Sequence changes in a minibinder against a rhodanese-like domain-containing protein

The target is a rhodanese-like domain-containing protein from Alphaproteobacteria.

Target sequence: MAKGYKHLLAEAEAVIKSVTSDEMAVQFQNDSVVMVDIRDPRELEREGMIPDAFHAPRGMLEFWIDPESPYHKPRFSEAKTYVFYCASGWRSLLAAKVAQEMGLDARSLLGGFNEWKKAGNPVAERAVRGG

Starting binder sequence: QKYKEPVDYFIENGEFEDAVLFALVLFEEGDDAEAREVLKYLFKNVKTKEQKKEVRQLVRMYFSEKELEAIFENLAEFEAEQ

Every structure and every binding effect described here was computed, not measured in a laboratory.

The first mutant carried D32G, a swap in helix 3 of the binder, and its predicted affinity decreased relative to the starting design. In that design, D32 formed a salt bridge with target R129. Glycine has no charged side chain with which to replace that pairing, which probably explains the decrease. The mutant's own pose was not modelled confidently, so its remaining contacts are uncertain. The starting design stayed the running best.

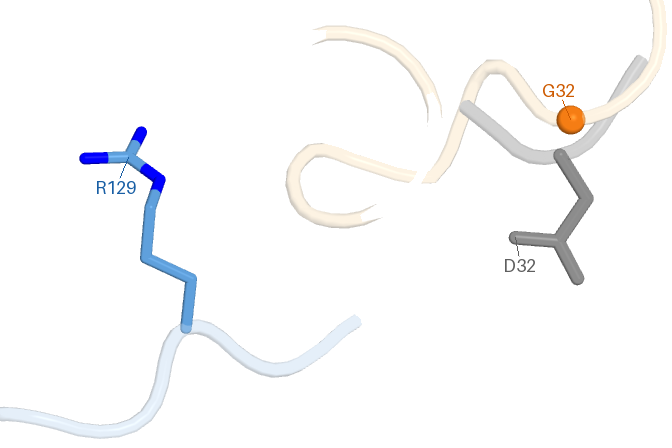
Close-up of D32G, with the old side chain in gray, the new one in orange and target residue R129 in blue. In every panel, a dashed line is a polar contact in that particular model; the discussion ignores those that don't recur across predictions.

Next came V25E + F63Q, again on the starting design. Predicted affinity decreased with this pair. V25, in helix 2, had packed against target P57, M60 and W64, while F63, in a loop, made only slight contact with target R42. Placing a charged glutamate among those largely nonpolar target residues may have been unfavorable, but the two swaps were made together and their effects cannot be separated. The mutant's pose was also uncertain. The running best did not change.

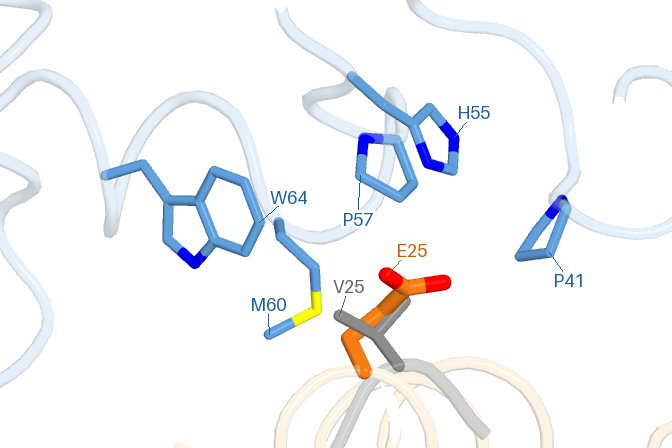
Close-up of V25E, with target residues P41, H55, P57, M60 and W64.

The third mutant tested E34M in helix 3, and a decrease in predicted affinity followed. E34 had hydrogen-bonded to target Y71. Methionine's nonpolar side chain is a poor substitute for glutamate in a hydrogen bond, a likely reason for the loss, although the model gave no reliable picture of where the new side chain settled. The starting design was kept once more.

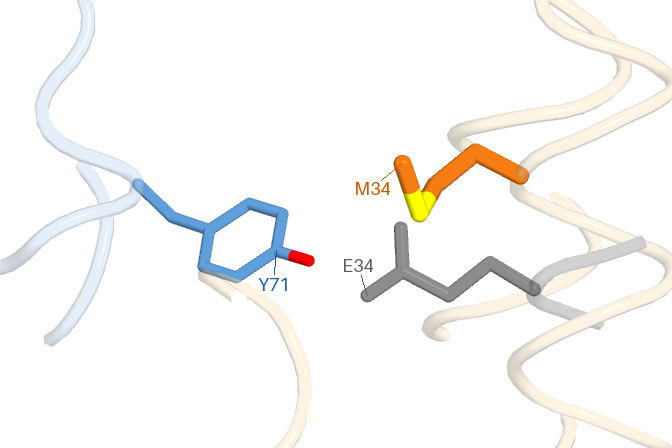
Close-up of E34M, with target residue Y71.

K2P + E17D followed, and predicted affinity increased. Position 2 is in helix 1, where both the old lysine and the new proline packed against target P70 and Y71. Position 17, in helix 2, had no steady target contact before or after. Elsewhere, binder L21 gained packing against target M60. These contacts do not clearly explain the improvement, and because the swaps arrived together, neither can be given the credit. Both were carried forward, making this mutant the running best.

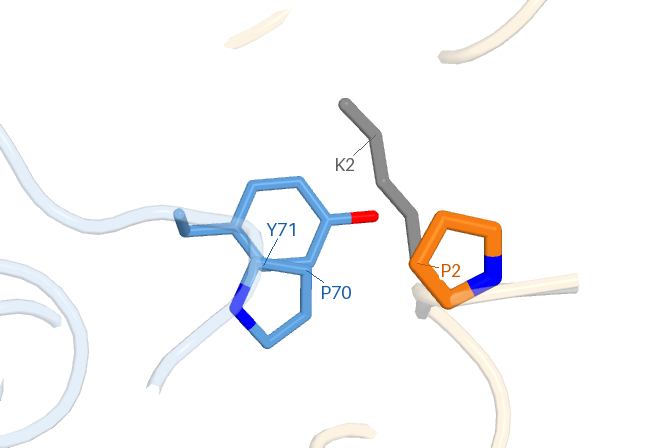
Close-up of K2P, with target residues P70 and Y71.

Position 25 in helix 2 was then changed by V25M, and predicted affinity increased by a large margin. In the running best, V25 had packed only against target W64; M25 packed against P57, M60 and W64. Methionine is longer than valine but still nonpolar, so it could plausibly cover more of this patch. Other binder residues gained contacts too: L26 with target Y71, M61 with target R42, and Y62 with target D40. M25 was carried forward in the new running best.

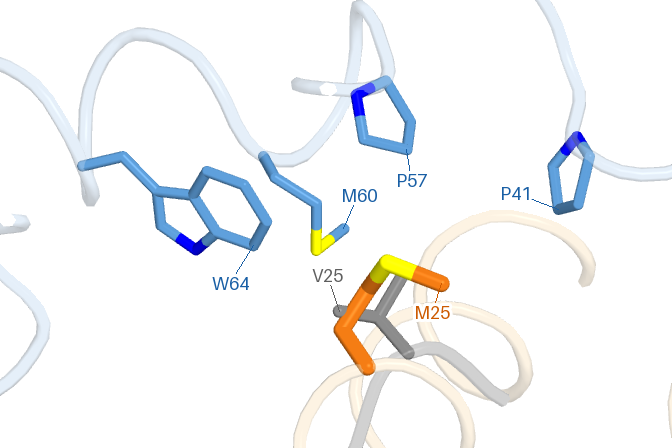
Close-up of V25M, with target residues P41, P57, M60 and W64.

With E67D, a swap in helix 5, predicted affinity stayed about the same. Neither the glutamate in the running best nor the aspartate that replaced it held a steady contact with the target. The two side chains also carry the same negative charge, so a neutral result is unsurprising. The running best kept E67.

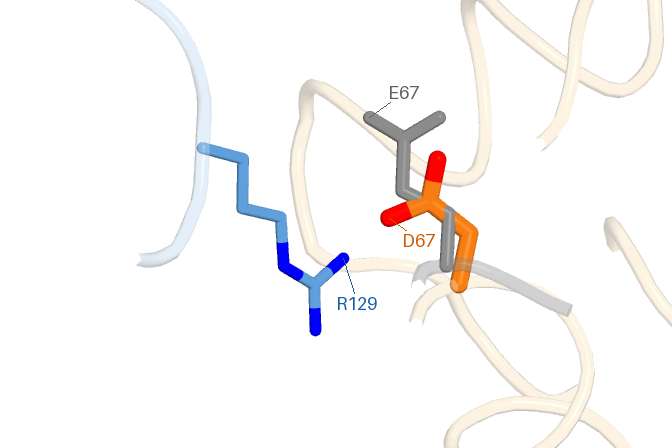
Close-up of E67D, with target residue R129.

E34M was tried again, this time on the improved running best, and predicted affinity decreased sharply. Here E34 both hydrogen-bonded to and packed against target Y71. M34 kept no steady contact with the target at all. The lost contact with Y71 is the likeliest reason for the drop, and this time the model showed that loss directly. E34 remained in the running best.

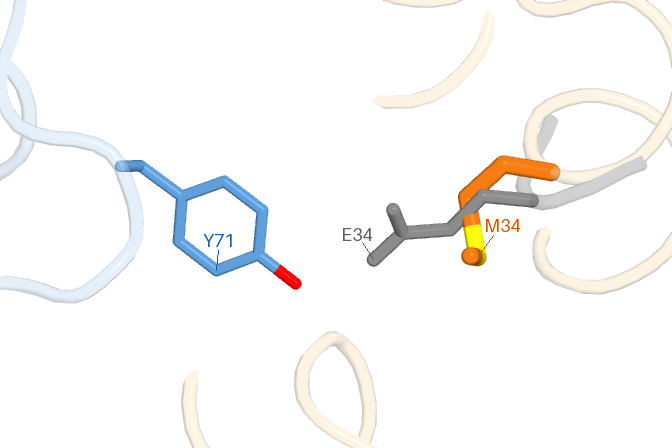
Close-up of E34M in the later running best, with target residue Y71.

F27Y, in helix 2, left predicted affinity about where it was. Before and after the swap, residue 27 packed against target R129 and made a hydrogen bond to it through the binder's own backbone. Tyrosine keeps the aromatic ring of phenylalanine, and its added hydroxyl gained no listed contact, which fits the lack of change. F27 was retained.

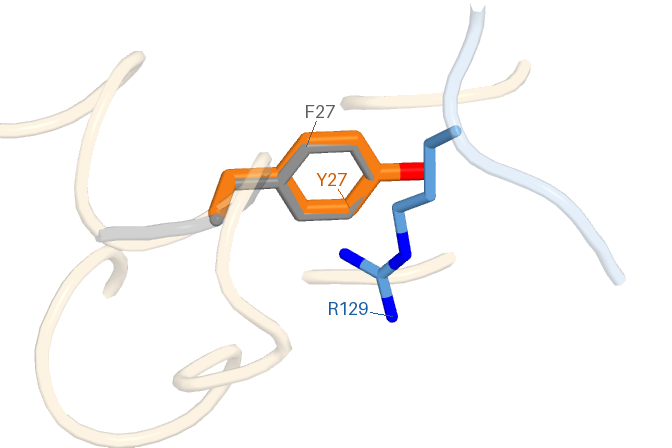
Close-up of F27Y, with target residue R129.

The mutant with E29D, also in helix 2, showed no clear change in predicted affinity. E29 had formed a salt bridge with target K73, and D29 formed it as well. Aspartate is shorter than glutamate but has the same negative charge, and that charge appears to be enough to keep the pairing with lysine. The running best went forward with E29.

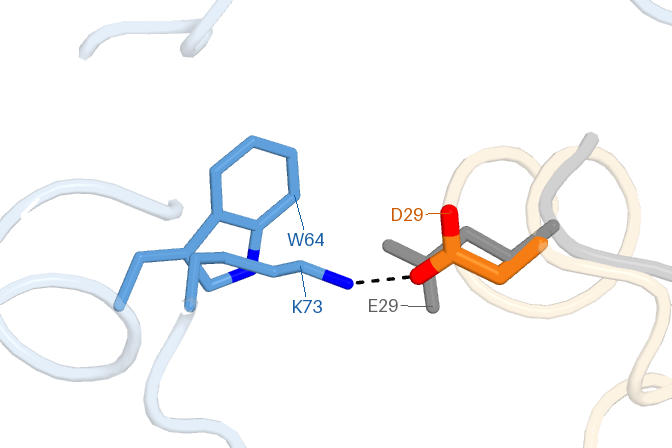
Close-up of E29D, with target residues W64 and K73.

L21I changed another helix 2 position, and predicted affinity increased. Leucine and isoleucine both packed against target P41 and P57, so the direct contacts at this site were the same. Binder M25, meanwhile, lost its packing against target M60. Nothing in these contacts accounts for the gain, and its cause is best left open. I21 was carried forward, and this mutant became the running best.

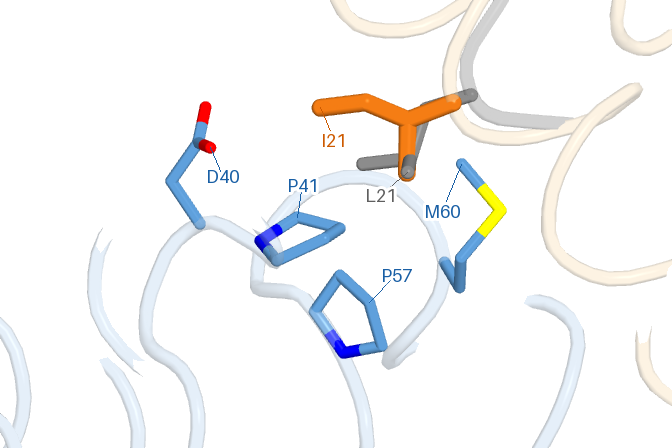
Close-up of L21I, with target residues D40, P41, P57 and M60.

In helix 1, P6V produced about the same predicted affinity as the running best. Proline and valine each packed against target F63 and Y71, and binder Y9 gained packing against F63. Both side chains are small and nonpolar, which may be why one could stand in for the other here. The extra contact from Y9 brought no clear benefit. P6 stayed.

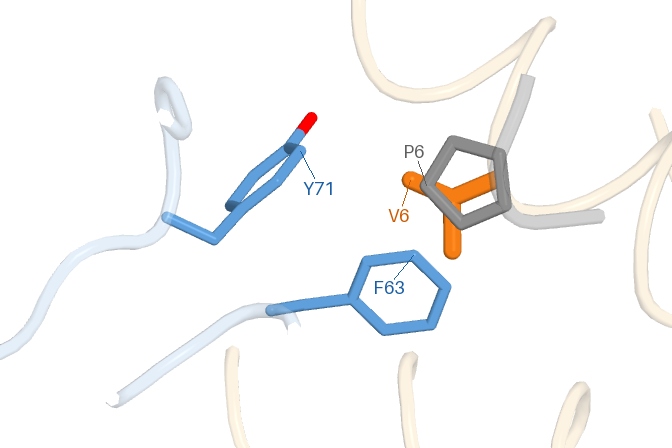
Close-up of P6V, with target residues F63 and Y71.

The next mutant combined P6W in helix 1 with E28D in helix 2, and its predicted affinity fell steeply. W6 still packed against target F63 and Y71, and D28 still formed a salt bridge with target R126, as E28 had. What disappeared was the packing of binder F10 against target M60. Tryptophan's much greater size may have disturbed its surroundings, but this pair does not show which swap was responsible. Neither was carried forward.

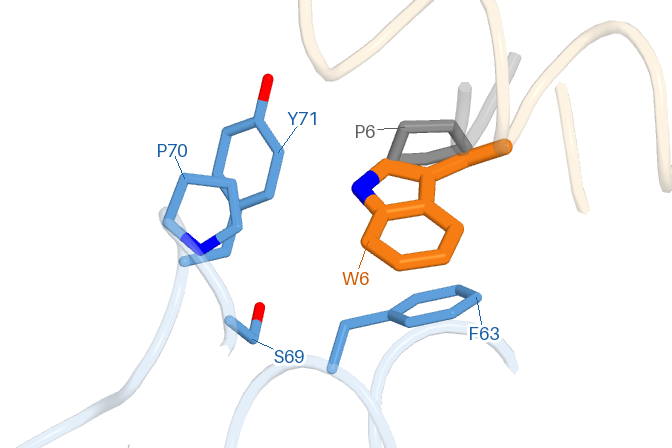
Close-up of P6W, with target residues F63, S69, P70 and Y71.

S64T, in a loop of the binder, made no clear difference to predicted affinity. Neither serine nor threonine had a steady contact with the target. The two are similar small, polar residues, and at a position away from the interface there was little for this swap to alter. The running best kept S64.

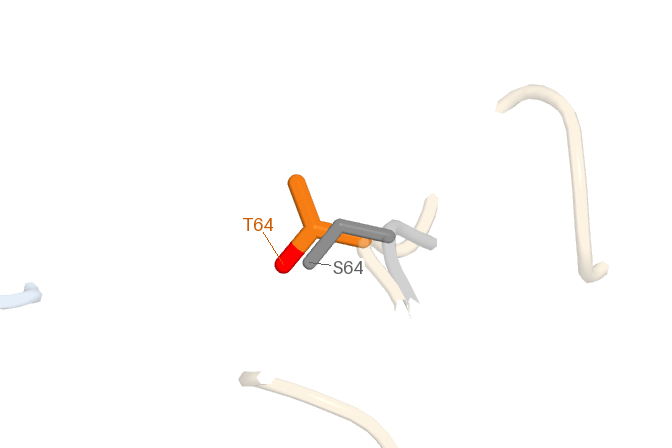
Close-up of S64T, with no target residue close enough to be drawn.

For Y62W, in helix 4, predicted affinity decreased. Y62 had hydrogen-bonded to target D40 and R42 while packing against D40, P41 and R42. W62 kept all of that packing but lost both hydrogen bonds. Tryptophan is aromatic like tyrosine but lacks its hydroxyl group, so the missing polar contacts are the probable reason. Y62 was kept in the running best.

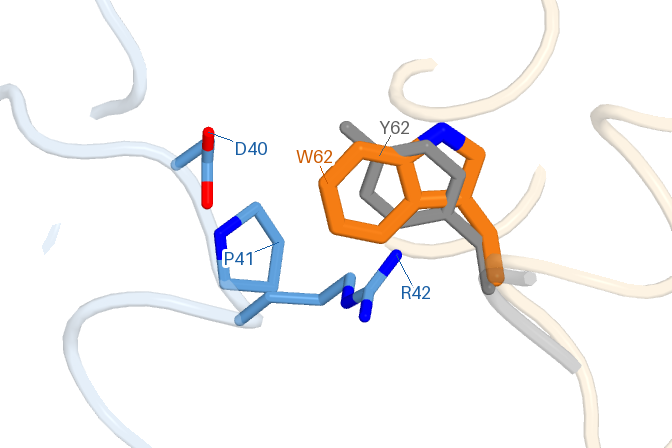
Close-up of Y62W, with target residues D40, P41 and R42.

A33E + K52R changed one residue in helix 3 and one in helix 4, and predicted affinity was about the same. None of the four side chains, old or new, had a steady contact with the target. That agrees with the neutral result, though a pair cannot rule out small effects that cancel. The running best was unchanged.

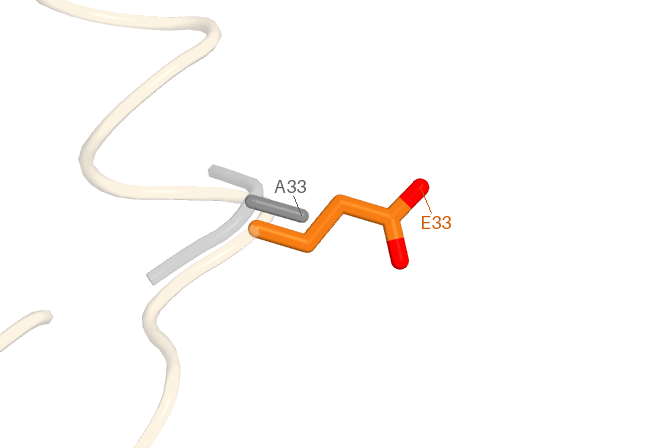
Close-up of A33E, with no target residue close enough to be drawn.

E34W brought a third test of position 34, and predicted affinity decreased greatly. The hydrogen bond and packing between E34 and target Y71 both disappeared, and W34 made no steady target contact. Nearby, binder P2 lost its packing against target P70 and Y71, although its backbone gained a hydrogen bond to Y71. Tryptophan is large and uncharged, and seems unable to fill glutamate's role beside this tyrosine. E34 was retained.

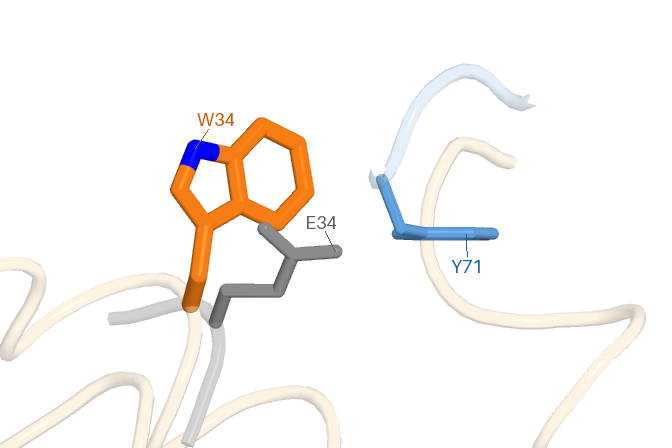
Close-up of E34W, with target residue Y71.

F22W, in helix 2, also caused a large decrease in predicted affinity. F22 had packed against target M60 and Y71; W22 packed against both and added F63. Around it, however, Y3 lost its backbone hydrogen bond to target Y71, E34 lost its hydrogen bond to the same residue, and P2 stopped packing against target P70. P2 gained a backbone hydrogen bond to Y71, and Y9 gained packing against F63. The larger ring may have gained its own contact at its neighbors' expense. F22 stayed in place.

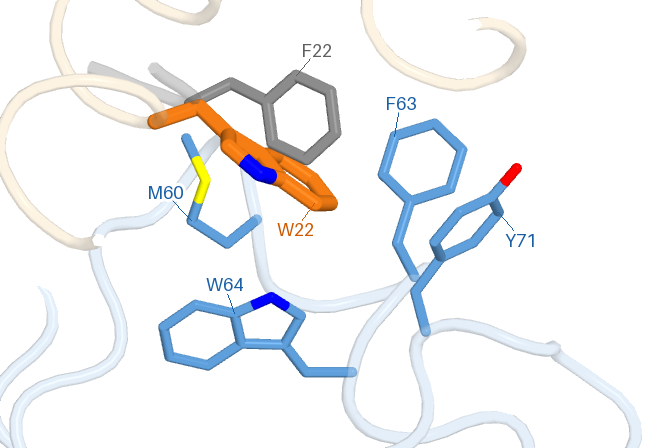
Close-up of F22W, with target residues M60, F63, W64 and Y71.

The overall best was therefore the mutant carrying K2P, E17D, V25M and L21I, with a predicted affinity far above that of the starting design.

Final binder sequence: QPYKEPVDYFIENGEFDDAVIFALMLFEEGDDAEAREVLKYLFKNVKTKEQKKEVRQLVRMYFSEKELEAIFENLAEFEAEQ

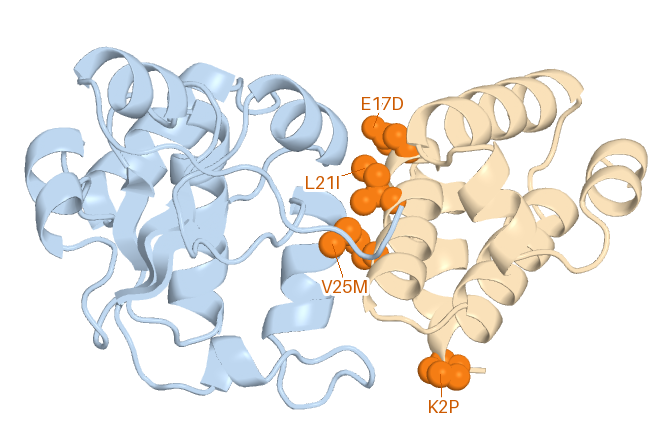
The whole final complex, with the target in pale blue, the binder in pale orange and the side chains that differ from the start shown as orange spheres.

Taken together, the predictions favor a binder that covers the target's nonpolar patch and also answers the charged and polar residues around it. Helix 2 carries much of the nonpolar surface. Position 25 did best with methionine, a long nonpolar side chain facing target P57 and W64; a charged residue there looks risky, though glutamate was tested only alongside another swap. Isoleucine was favored over leucine at position 21, beside P41 and P57, for reasons the contacts do not reveal. Phenylalanine suited position 22, against M60 and Y71, better than the larger tryptophan did.

In helix 1, position 6 accepted either proline or valine against target F63 and Y71. Tryptophan there is a doubtful choice, since it was tested only together with E28D. Proline at position 2 packs against P70 and Y71, but its share of the gain it arrived with is unknown.

The polar positions are more specific. The predictions favor glutamate at position 34, where it contacts target Y71; methionine and tryptophan both did worse. They favor tyrosine at position 62, where it can pack and also hydrogen-bond with D40 and R42. Negative side chains suit the positions facing basic target residues: D32 near R129, E28 near R126, and E29 near K73, where aspartate served about as well. At position 27, phenylalanine and tyrosine were equally acceptable beside R129.

The main things to avoid are removing a negative charge that pairs with a basic target residue, replacing a hydrogen-bonding side chain with one that cannot do the same job, and assuming that a larger aromatic ring will help because it touches more of the target. Swaps at positions without steady target contact mostly changed little, so the predictions favor looking first at the residues that meet the target.